The target is a helix-turn-helix protein from Bradyrhizobium. Its site consists mainly of two helices and the short loop joining them, and the binder is a nanobody.

Target sequence: MRPRKPAYTLRLLARNVRERRLRKSWTQYDLADETGLRQALVSQVEAEKANPTLRSLHRIASALGVQVAELLLPQGTVLARGTKPAARGGGKKSTKKAGSPAKSRPR

Starting nanobody: QVQLVESGGGLVQPGGSLRLSCAASGFTISDRVMSWVRQAPGEGFEWVSSIIENGNVYDGDSAKGRFTTSRDDAKNTLYLQMSNLQPEDTGVYYCATGGPGSGGGRRASWGQGTQVTVSS

This is the structural model for those sequences.
């Protein structure tokens, strides 16, 4: 397998960040506010023009509810443990019975 | 006060078409990311599409090739044109937007949804 070039990885990052942000119906300003990063950095990441720090990537991944590795790989890539849509990183066990359908709207 | 009201759902046969509308009030839809989200019976929510401030549309897997998202800024209304509908498209369709909610924090605002049923 040939090594990937940095431009390819930046393209994957941009696409992953944008799609995950849009799934939350967030603007770039919304993501910047949630991460504590500047909106300009978020915009440059999505435009494939930024080389963000590892700390910035962790803030973005945390805000989007994913692992950093998920932002750097093709969508649908299976990662070892924790890539499951166990979502929300919970793996929360639930003692579910006939739970009432409380507010089931997403945030 | 943000308000979103979906309409245009109904019963159609497989292969049919529907146009959903989402009337928004309390904000300008071109200032937000607007999304269509659906929920099939017994399933979780599925992202269908989003339209961003400049009008670019991004489609989820279910919408690609069959659904078209648009908006009319003068009417402050979001649209979903669905074609070639199949039974798997049955569900409640919601329009949504994120961003600041009442009381602070990042919260989605959703309408009450409109039912789409595809059955012979």
């Amino acid at each position: 397998m040939r090594p990937r070039k940095p431009a390819y990885t930046l393209r994957l990052l941009a696409r992953n960040v944008r799609e995950r942000r849009l799934r939350k119906s967030w603007t770039q300003y919304d993501l910047a506010d949630e991460t504590g990063l500047r909106q300009a950095l978020v915009s440059q990441v999505e435009a494939e023009k930024a080389n963000p720090t590892l700390r910035s990537l962790h803030r973005i991944a945390s805000a989007l509810g994913v692992q950093v590795a998920e932002l750097l790989l093709p969508q649908g890539t299976v990662l070892a443990r924790g890539t499951k849509p166990a979502a929300r990183g919970g793996g929360k066990k639930s003692t579910k019975k006939a739970g009432s359908p409380a507010k089931s709207r997403p945030r | 006060q943000v308000q979103l009201v979906e309409s245009g759902g109904g019963l159609v046969q497989p292969g049919g078409s529907l146009r959903l509308s989402c009337a928004a009030s309390g904000f300008t839809i071109s200032d937000r990311v607007m999304s269509w989200v659906r929920q099939a019976p017994g399933e979780g929510f599925e992202w269908v599409s989003s339209i961003i401030e400049n009008g670019n549309v991004y489609d989820g897997d279910s919408a690609k090739g069959r659904f078209t998202t648009s908006r009319d800024d003068a009417k402050n209304t979001l649209y979903l044109q669905m074609s070639n509908l199949q039974p798997e498209d049955t569900g409640v369709y919601y329009c949504a937007t994120g961003g600041p909610g009442s009381g602070g924090g990042r919260r989605a605002s959703w309408g009450q949804g409109t039912q789409v049923t595809v059955s012979s």

Every verdict on binding here, like every structure, comes from computation rather than measurement. Residues are numbered sequentially along each chain, without an antibody scheme.

At the start, the nanobody's Val33 lies against target Leu22, Ser25, Trp26 and Thr27. CDR2 gathers around Leu22, while Arg106 in CDR3 pairs with target Asp30 and Asp33. Each mutant is made from the best design so far, the template.

## Mutant 1: positions 32 and 98

Changing Arg32 to Asn and Gly98 to Gln sharply decreases predicted affinity. In the template, Arg32 only grazes target Thr27, but Gly98 hydrogen-bonds to target Ser25, backbone to backbone. The mutant cannot be placed reliably, perhaps because a side chain at 98 obstructs that close approach.

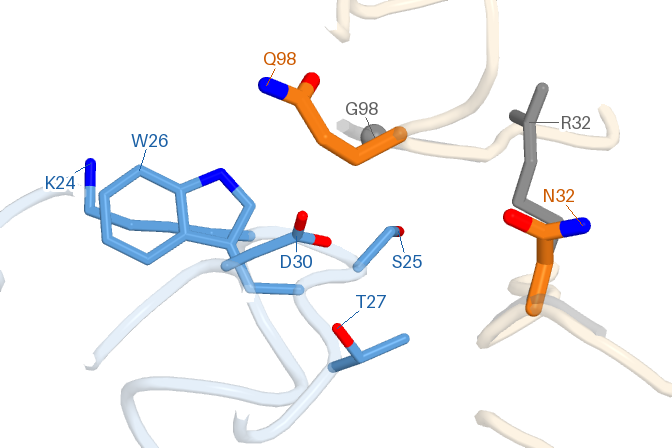
Gly98 to Gln and Arg32 to Asn near target Ser25 and Thr27, with old side chains gray, new ones orange and target residues blue. Only one of the repeated predictions is pictured each time, with dashes for its possible hydrogen bonds; the description keeps to bonds found in a majority of the models.

## Mutant 2: positions 58 and 97

In this model, Tyr58 to Phe with Thr97 to Glu leaves the nanobody far worse at binding, with no convincing pose. Tyr58, which rests on target Arg18 and Leu22, loses its hydroxyl, while position 97 gains a charge near target Ser25. Either could be responsible.

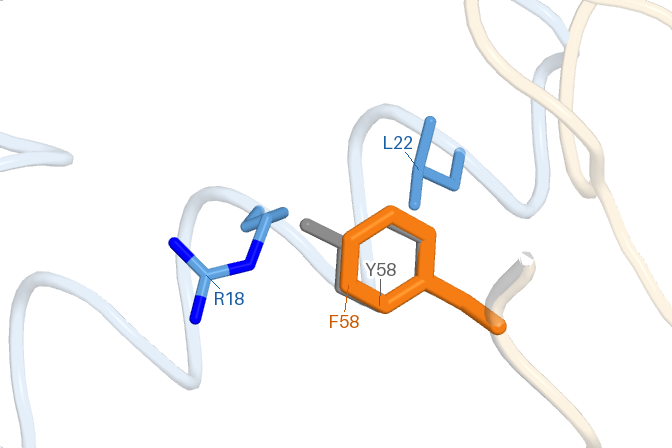
Tyr58 to Phe beside target Arg18 and Leu22.

## Mutant 3: position 107

The predicted effect of Arg107 to Asn on binding is detrimental. This CDR3 residue trades a glancing contact with the target's own Arg107 for one with target Ser104. The cost is probably indirect: the nanobody shifts, and its Arg106 loses both packing and a salt bridge with target Asp30.

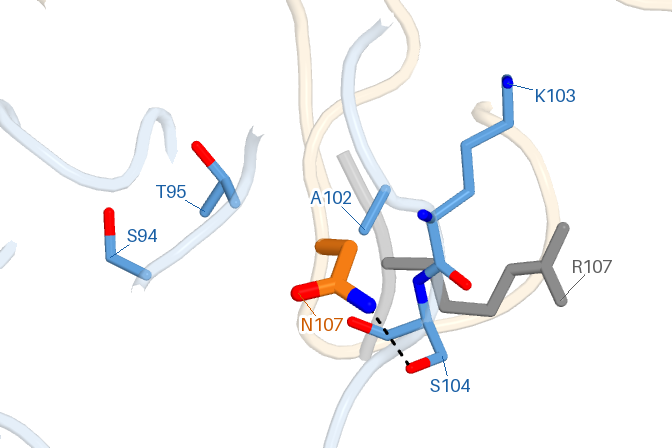
Arg107 to Asn near target Ala102, Lys103 and Ser104.

## Mutant 4: positions 31, 58 and 97

Together, Asp31 to Glu, Tyr58 to Lys and Thr97 to Asn greatly reduce computed affinity. Asp31 and Thr97 only brush the target loop, so my suspicion falls on Lys58, which replaces an aromatic ring with a positive charge beside target Arg18. There is no dependable pose to check this against.

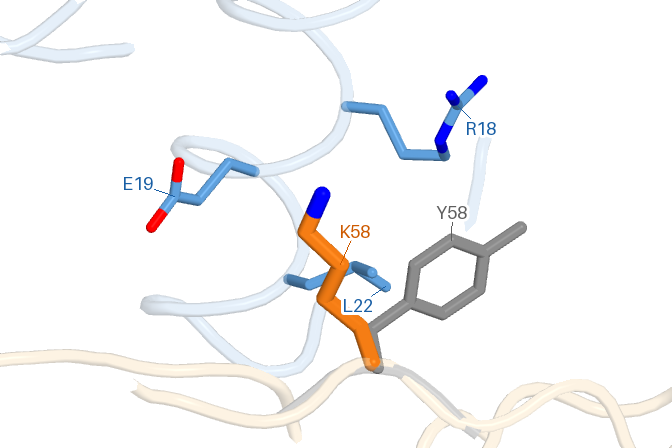
Tyr58 to Lys with target Arg18, Glu19 and Leu22.

## Mutant 5: positions 33, 97 and 99

Val33 to Lys, Thr97 to Leu and Gly99 to His appear to leave the modelled nanobody much poorer at binding, and its placement uncertain. Val33 fits against the target loop, Thr97 skims target Ser25, and Gly99 skims target Trp26 and Asp30. Enlarging all three may crowd the interface.

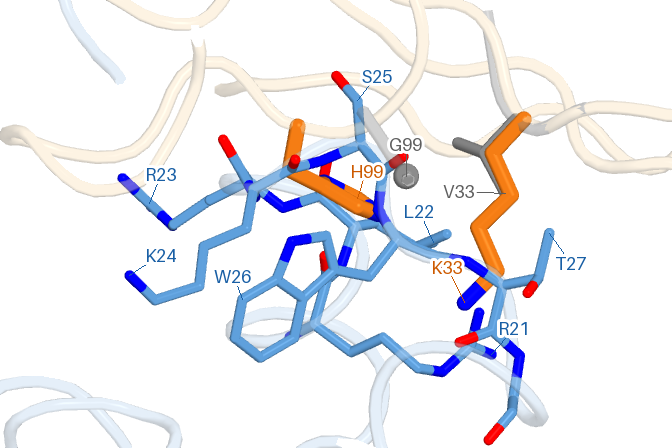
Val33 to Lys and Gly99 to His around target Leu22, Ser25, Trp26 and Thr27.

## Mutant 6: positions 58, 96 and 97

The computed effect of Tyr58 to Ile, Ala96 to Asp and Thr97 to Ser is severely detrimental, and no clear binding mode emerges. The ring covering target Arg18 and Leu22 is gone, and a carboxylate near target Ser25 could be costly to bury.

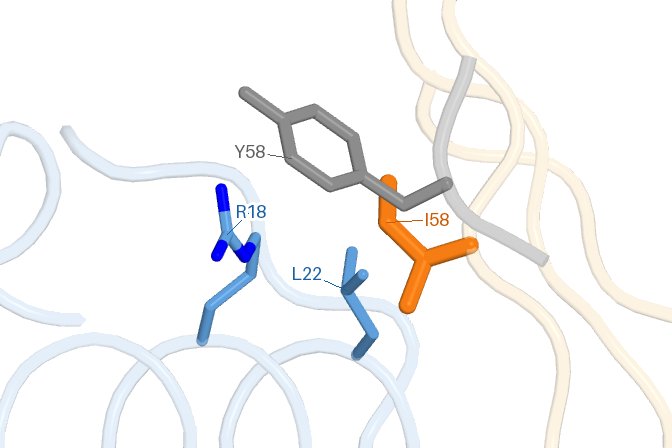
Tyr58 to Ile beside target Arg18 and Leu22.

## Mutant 7: positions 52, 97 and 100

Changing Ile52 to Leu, Thr97 to Val and Pro100 to Asp lowers predicted affinity steeply. Ile52 sits on target Leu22, Thr97 borders target Ser25, and Pro100 lightly touches target Asp30. Aspartate there might repel Asp30 and loosen CDR3, though the mutant's pose is too uncertain to tell.

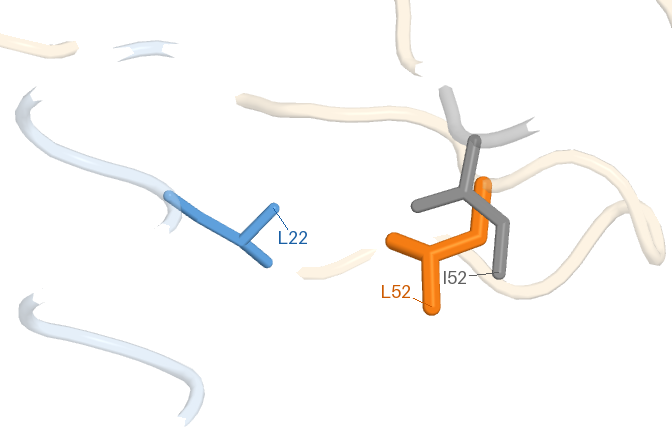
Ile52 to Leu beside target Leu22.

## Mutant 8: positions 32 and 33

With Arg32 to Lys and Val33 to Gly, the nanobody is predicted to bind far less well and has no reliable pose. Lysine keeps the charge near target Thr27. Glycine is the likelier culprit, since it removes the side chain nestled between target Leu22 and the loop.

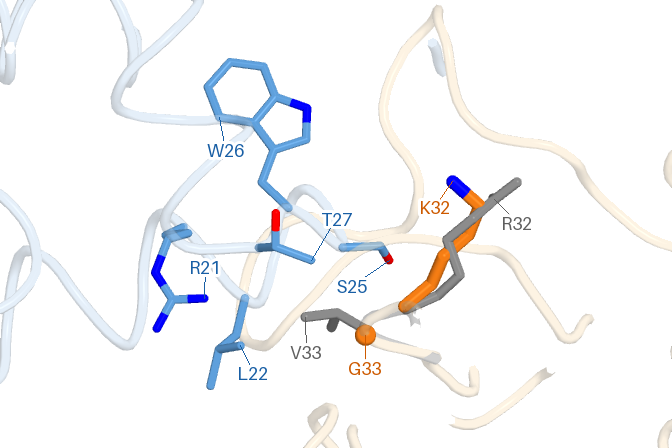
Val33 to Gly and Arg32 to Lys near target Leu22, Trp26 and Thr27.

## Mutant 9: position 58

The effect of Tyr58 to Leu on modelled binding is strongly detrimental. This mutation alone is enough to lose a credible pose. Leucine is still hydrophobic, so target Arg18 and Leu22 seem to need more, plausibly tyrosine's broad, flat face or its hydroxyl.

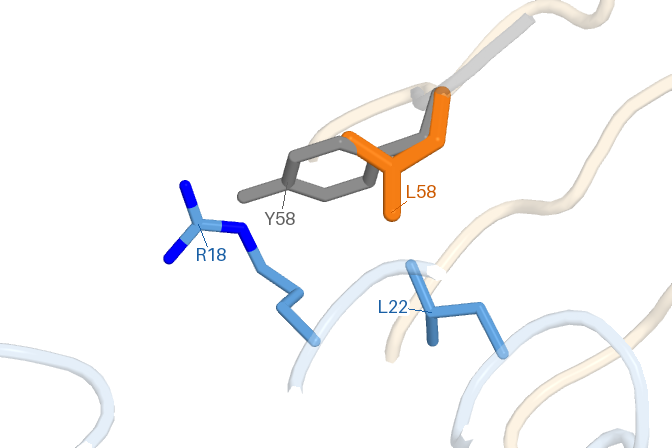
Tyr58 to Leu beside target Arg18 and Leu22.

## Mutant 10: positions 50, 58 and 99

Combining Ser50 to Asp, Tyr58 to Trp and Gly99 to Asp greatly decreases expected affinity and leaves the pose unresolved. Ser50 hydrogen-bonds to the backbone of target Leu22, and aspartate cannot replace its hydroxyl as a donor. The larger ring at 58, or an acid near target Asp30, may also contribute.

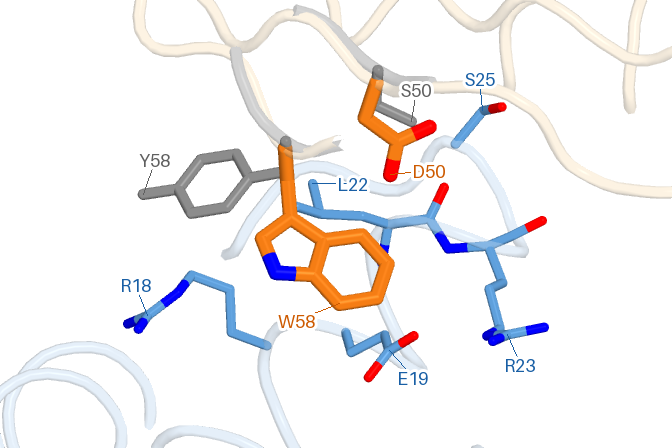
Tyr58 to Trp and Ser50 to Asp near target Arg18 and Leu22.

## Mutant 11: position 101

In this model, Gly101 to Arg appears to leave the nanobody better at binding. The glycine has no consistent partner, whereas arginine forms a salt bridge with target Glu34. The pose adjusts so that the nanobody's Arg106 reaches Glu34 too, suggesting that this acidic helix welcomes more positive charge. This mutant replaces the starting design as the template.

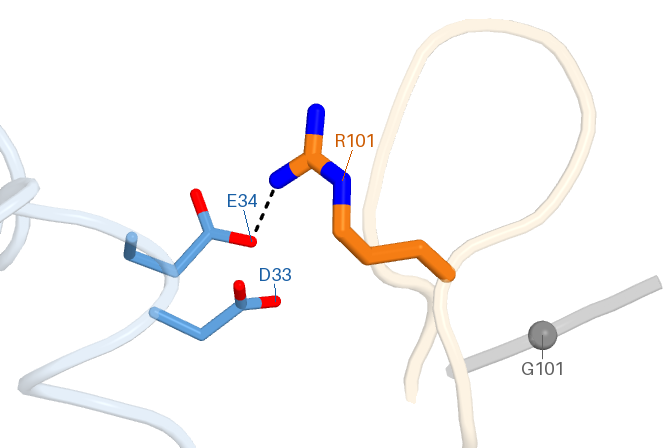
Gly101 to Arg with target Asp33 and Glu34.

## Mutant 12: positions 50 and 108

The predicted effect of Ser50 to Glu with Ala108 to Pro is very unfavorable, with no trustworthy placement. Glutamate may be too long for the spot where serine meets the backbone of target Leu22. Ala108 makes no regular contact, but proline could distort CDR3.

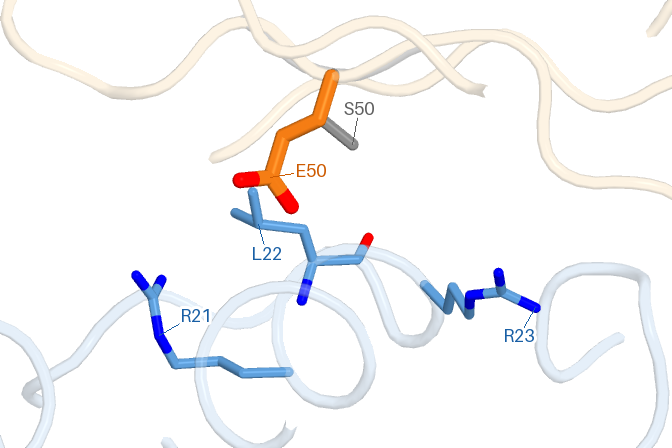
Ser50 to Glu near target Arg21, Leu22 and Arg23.

## Mutant 13: positions 58, 97 and 98

Changing Tyr58 to Trp, Thr97 to Ser and Gly98 to Met sharply reduces computed affinity. Trp58 still covers target Arg18 and Leu22, and Ser97 still brushes target Ser25. Met98 leans on target Ser25 and Trp26 but lacks glycine's backbone hydrogen bond. That loss may outweigh a salt bridge gained, in the shifted pose, between binder Arg101 and target Asp33.

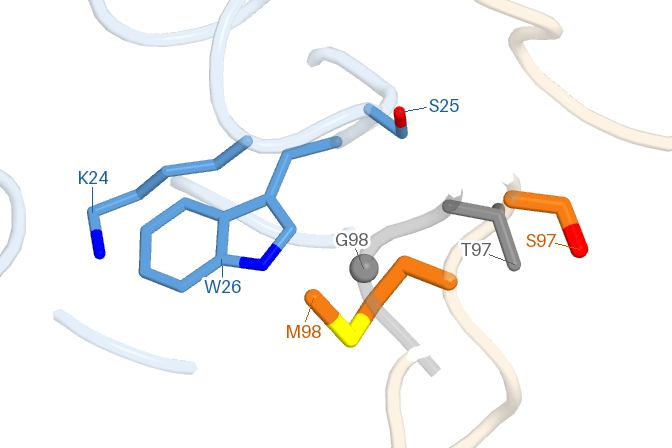
Gly98 to Met and Thr97 to Ser beside target Lys24, Ser25 and Trp26.

## Mutant 14: positions 29, 96 and 108

Ile29 to Phe, Ala96 to His and Ala108 to Ser appear to make the modelled nanobody a better binder. Where alanine hardly reaches target Ser25, His96 hydrogen-bonds to it and lies against target Lys24 and Pro101. The pose moves, bringing binder Trp110 onto that proline as well. Ser108 just touches target Ala102, and position 29 remains without a steady contact. Histidine looks the likeliest contributor, though it is not tested alone. All three mutations enter the template.

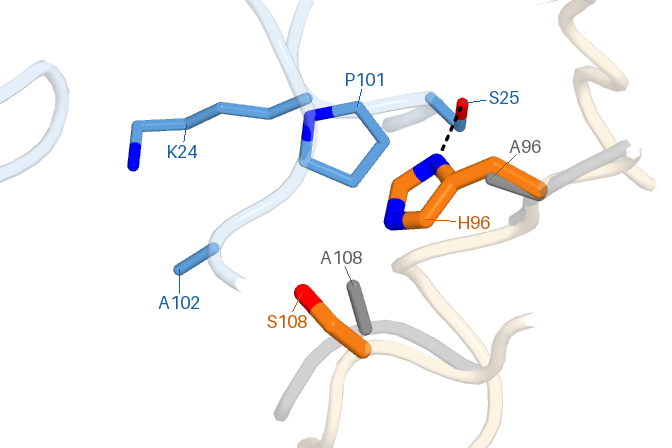
Ala96 to His and Ala108 to Ser with target Lys24, Ser25, Pro101 and Ala102.

## Mutant 15: positions 32, 50 and 108

The effect of Arg32 to His, Ser50 to Tyr and Ser108 to Asn on predicted binding is heavily detrimental. In the template, Arg32 now pairs with target Asp30, Ser50 bonds to the backbone of target Leu22, and Ser108 grazes target Ala102. The mutant has no settled pose; tyrosine's bulk at 50 is a plausible cause.

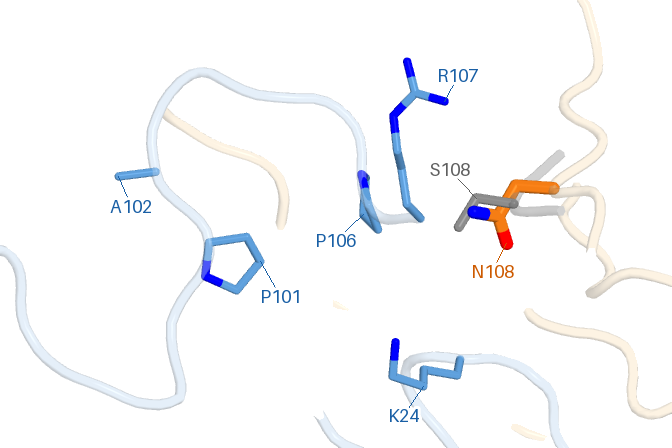
Ser108 to Asn near target Lys24, Pro101 and Ala102.

## Mutant 16: positions 32 and 52

Pairing Arg32 to His with Ile52 to Thr increases predicted affinity. The pose shifts, and His32 gives up the salt bridge to target Asp30 for a faint contact with target Thr27. Position 52 only skims target Leu22, before and after. These contacts do not explain the gain, but it suggests His32 was not the previous mutant's main problem. Both mutations join the template.

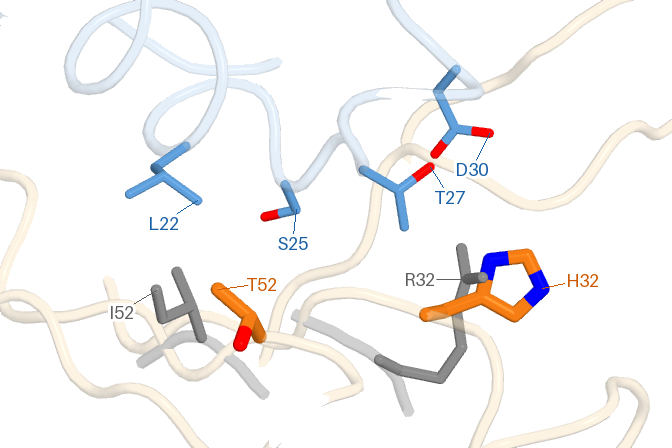
Arg32 to His and Ile52 to Thr with target Leu22, Thr27 and Asp30.

## Mutant 17: position 33

In this model, Val33 to Met leaves the nanobody much worse at binding. Methionine touches the same target residues as valine, but the nanobody moves. Its Trp47 gains contact with target Leu22, while Glu53 leaves target Thr27 and Gly98 loses its hydrogen bonds to target Ser25 and Trp26. The longer side chain probably wedges CDR3 away from the loop.

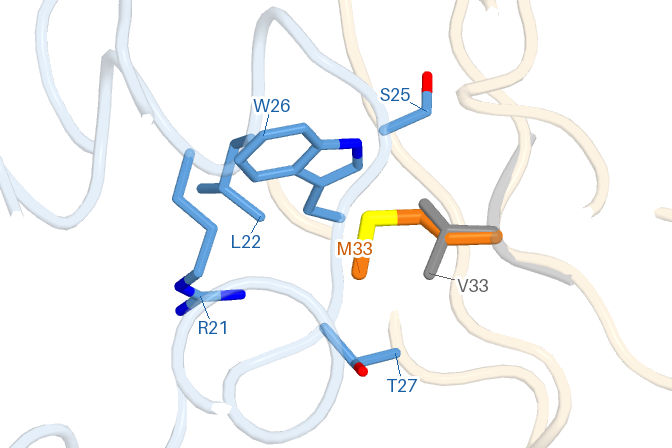
Val33 to Met against target Leu22, Ser25, Trp26 and Thr27.

## What this target wants

The best design carries Ile29 to Phe, Arg32 to His, Ile52 to Thr, Ala96 to His, Gly101 to Arg and Ala108 to Ser. It is predicted to bind far better than the start, with a confidently modelled interface.

Final nanobody: QVQLVESGGGLVQPGGSLRLSCAASGFTFSDHVMSWVRQAPGEGFEWVSSITENGNVYDGDSAKGRFTTSRDDAKNTLYLQMSNLQPEDTGVYYCHTGGPRSGGGRRSSWGQGTQVTVSS

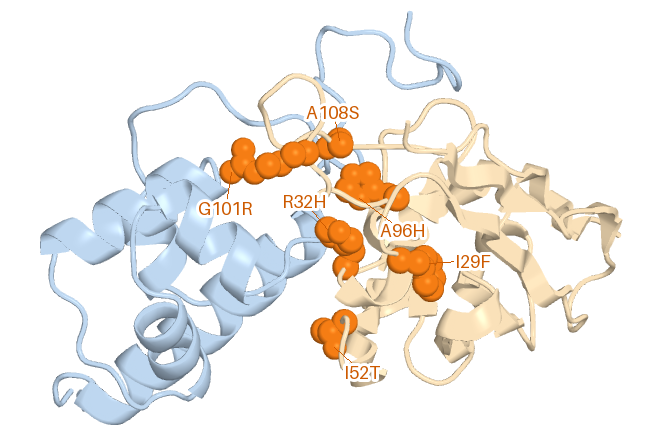
The final complex, with the target pale blue, the nanobody pale orange and the side chains that differ from the start as orange spheres.

The predictions favor a close fit around the target loop from Ser25 to Thr27. On the nanobody, that means a compact valine at 33, glycines at 98 and 99 whose backbones bond to target Ser25, and hydrogen-bonding side chains at Ser35 and His96. Along the preceding target helix, they favor tyrosine at 58 over Arg18 and Leu22, a small serine at 50, and Trp47 against Glu19 and Arg23.

The target's acidic Asp30, Asp33 and Glu34 suit long, positive side chains: binder Arg106 pairs across that patch, and Arg101 ends up with Asp33. At the edge, binder Phe45 rests on target Pro101 and Ala102.

The predictions argue against lengthening binder position 33, replacing Tyr58 with an aliphatic residue, or exchanging Arg107 for asparagine. Bulky or acidic residues at 50, side chains at 98 or 99, and substitutions of Thr97 also look risky, although those are seen only alongside other mutations.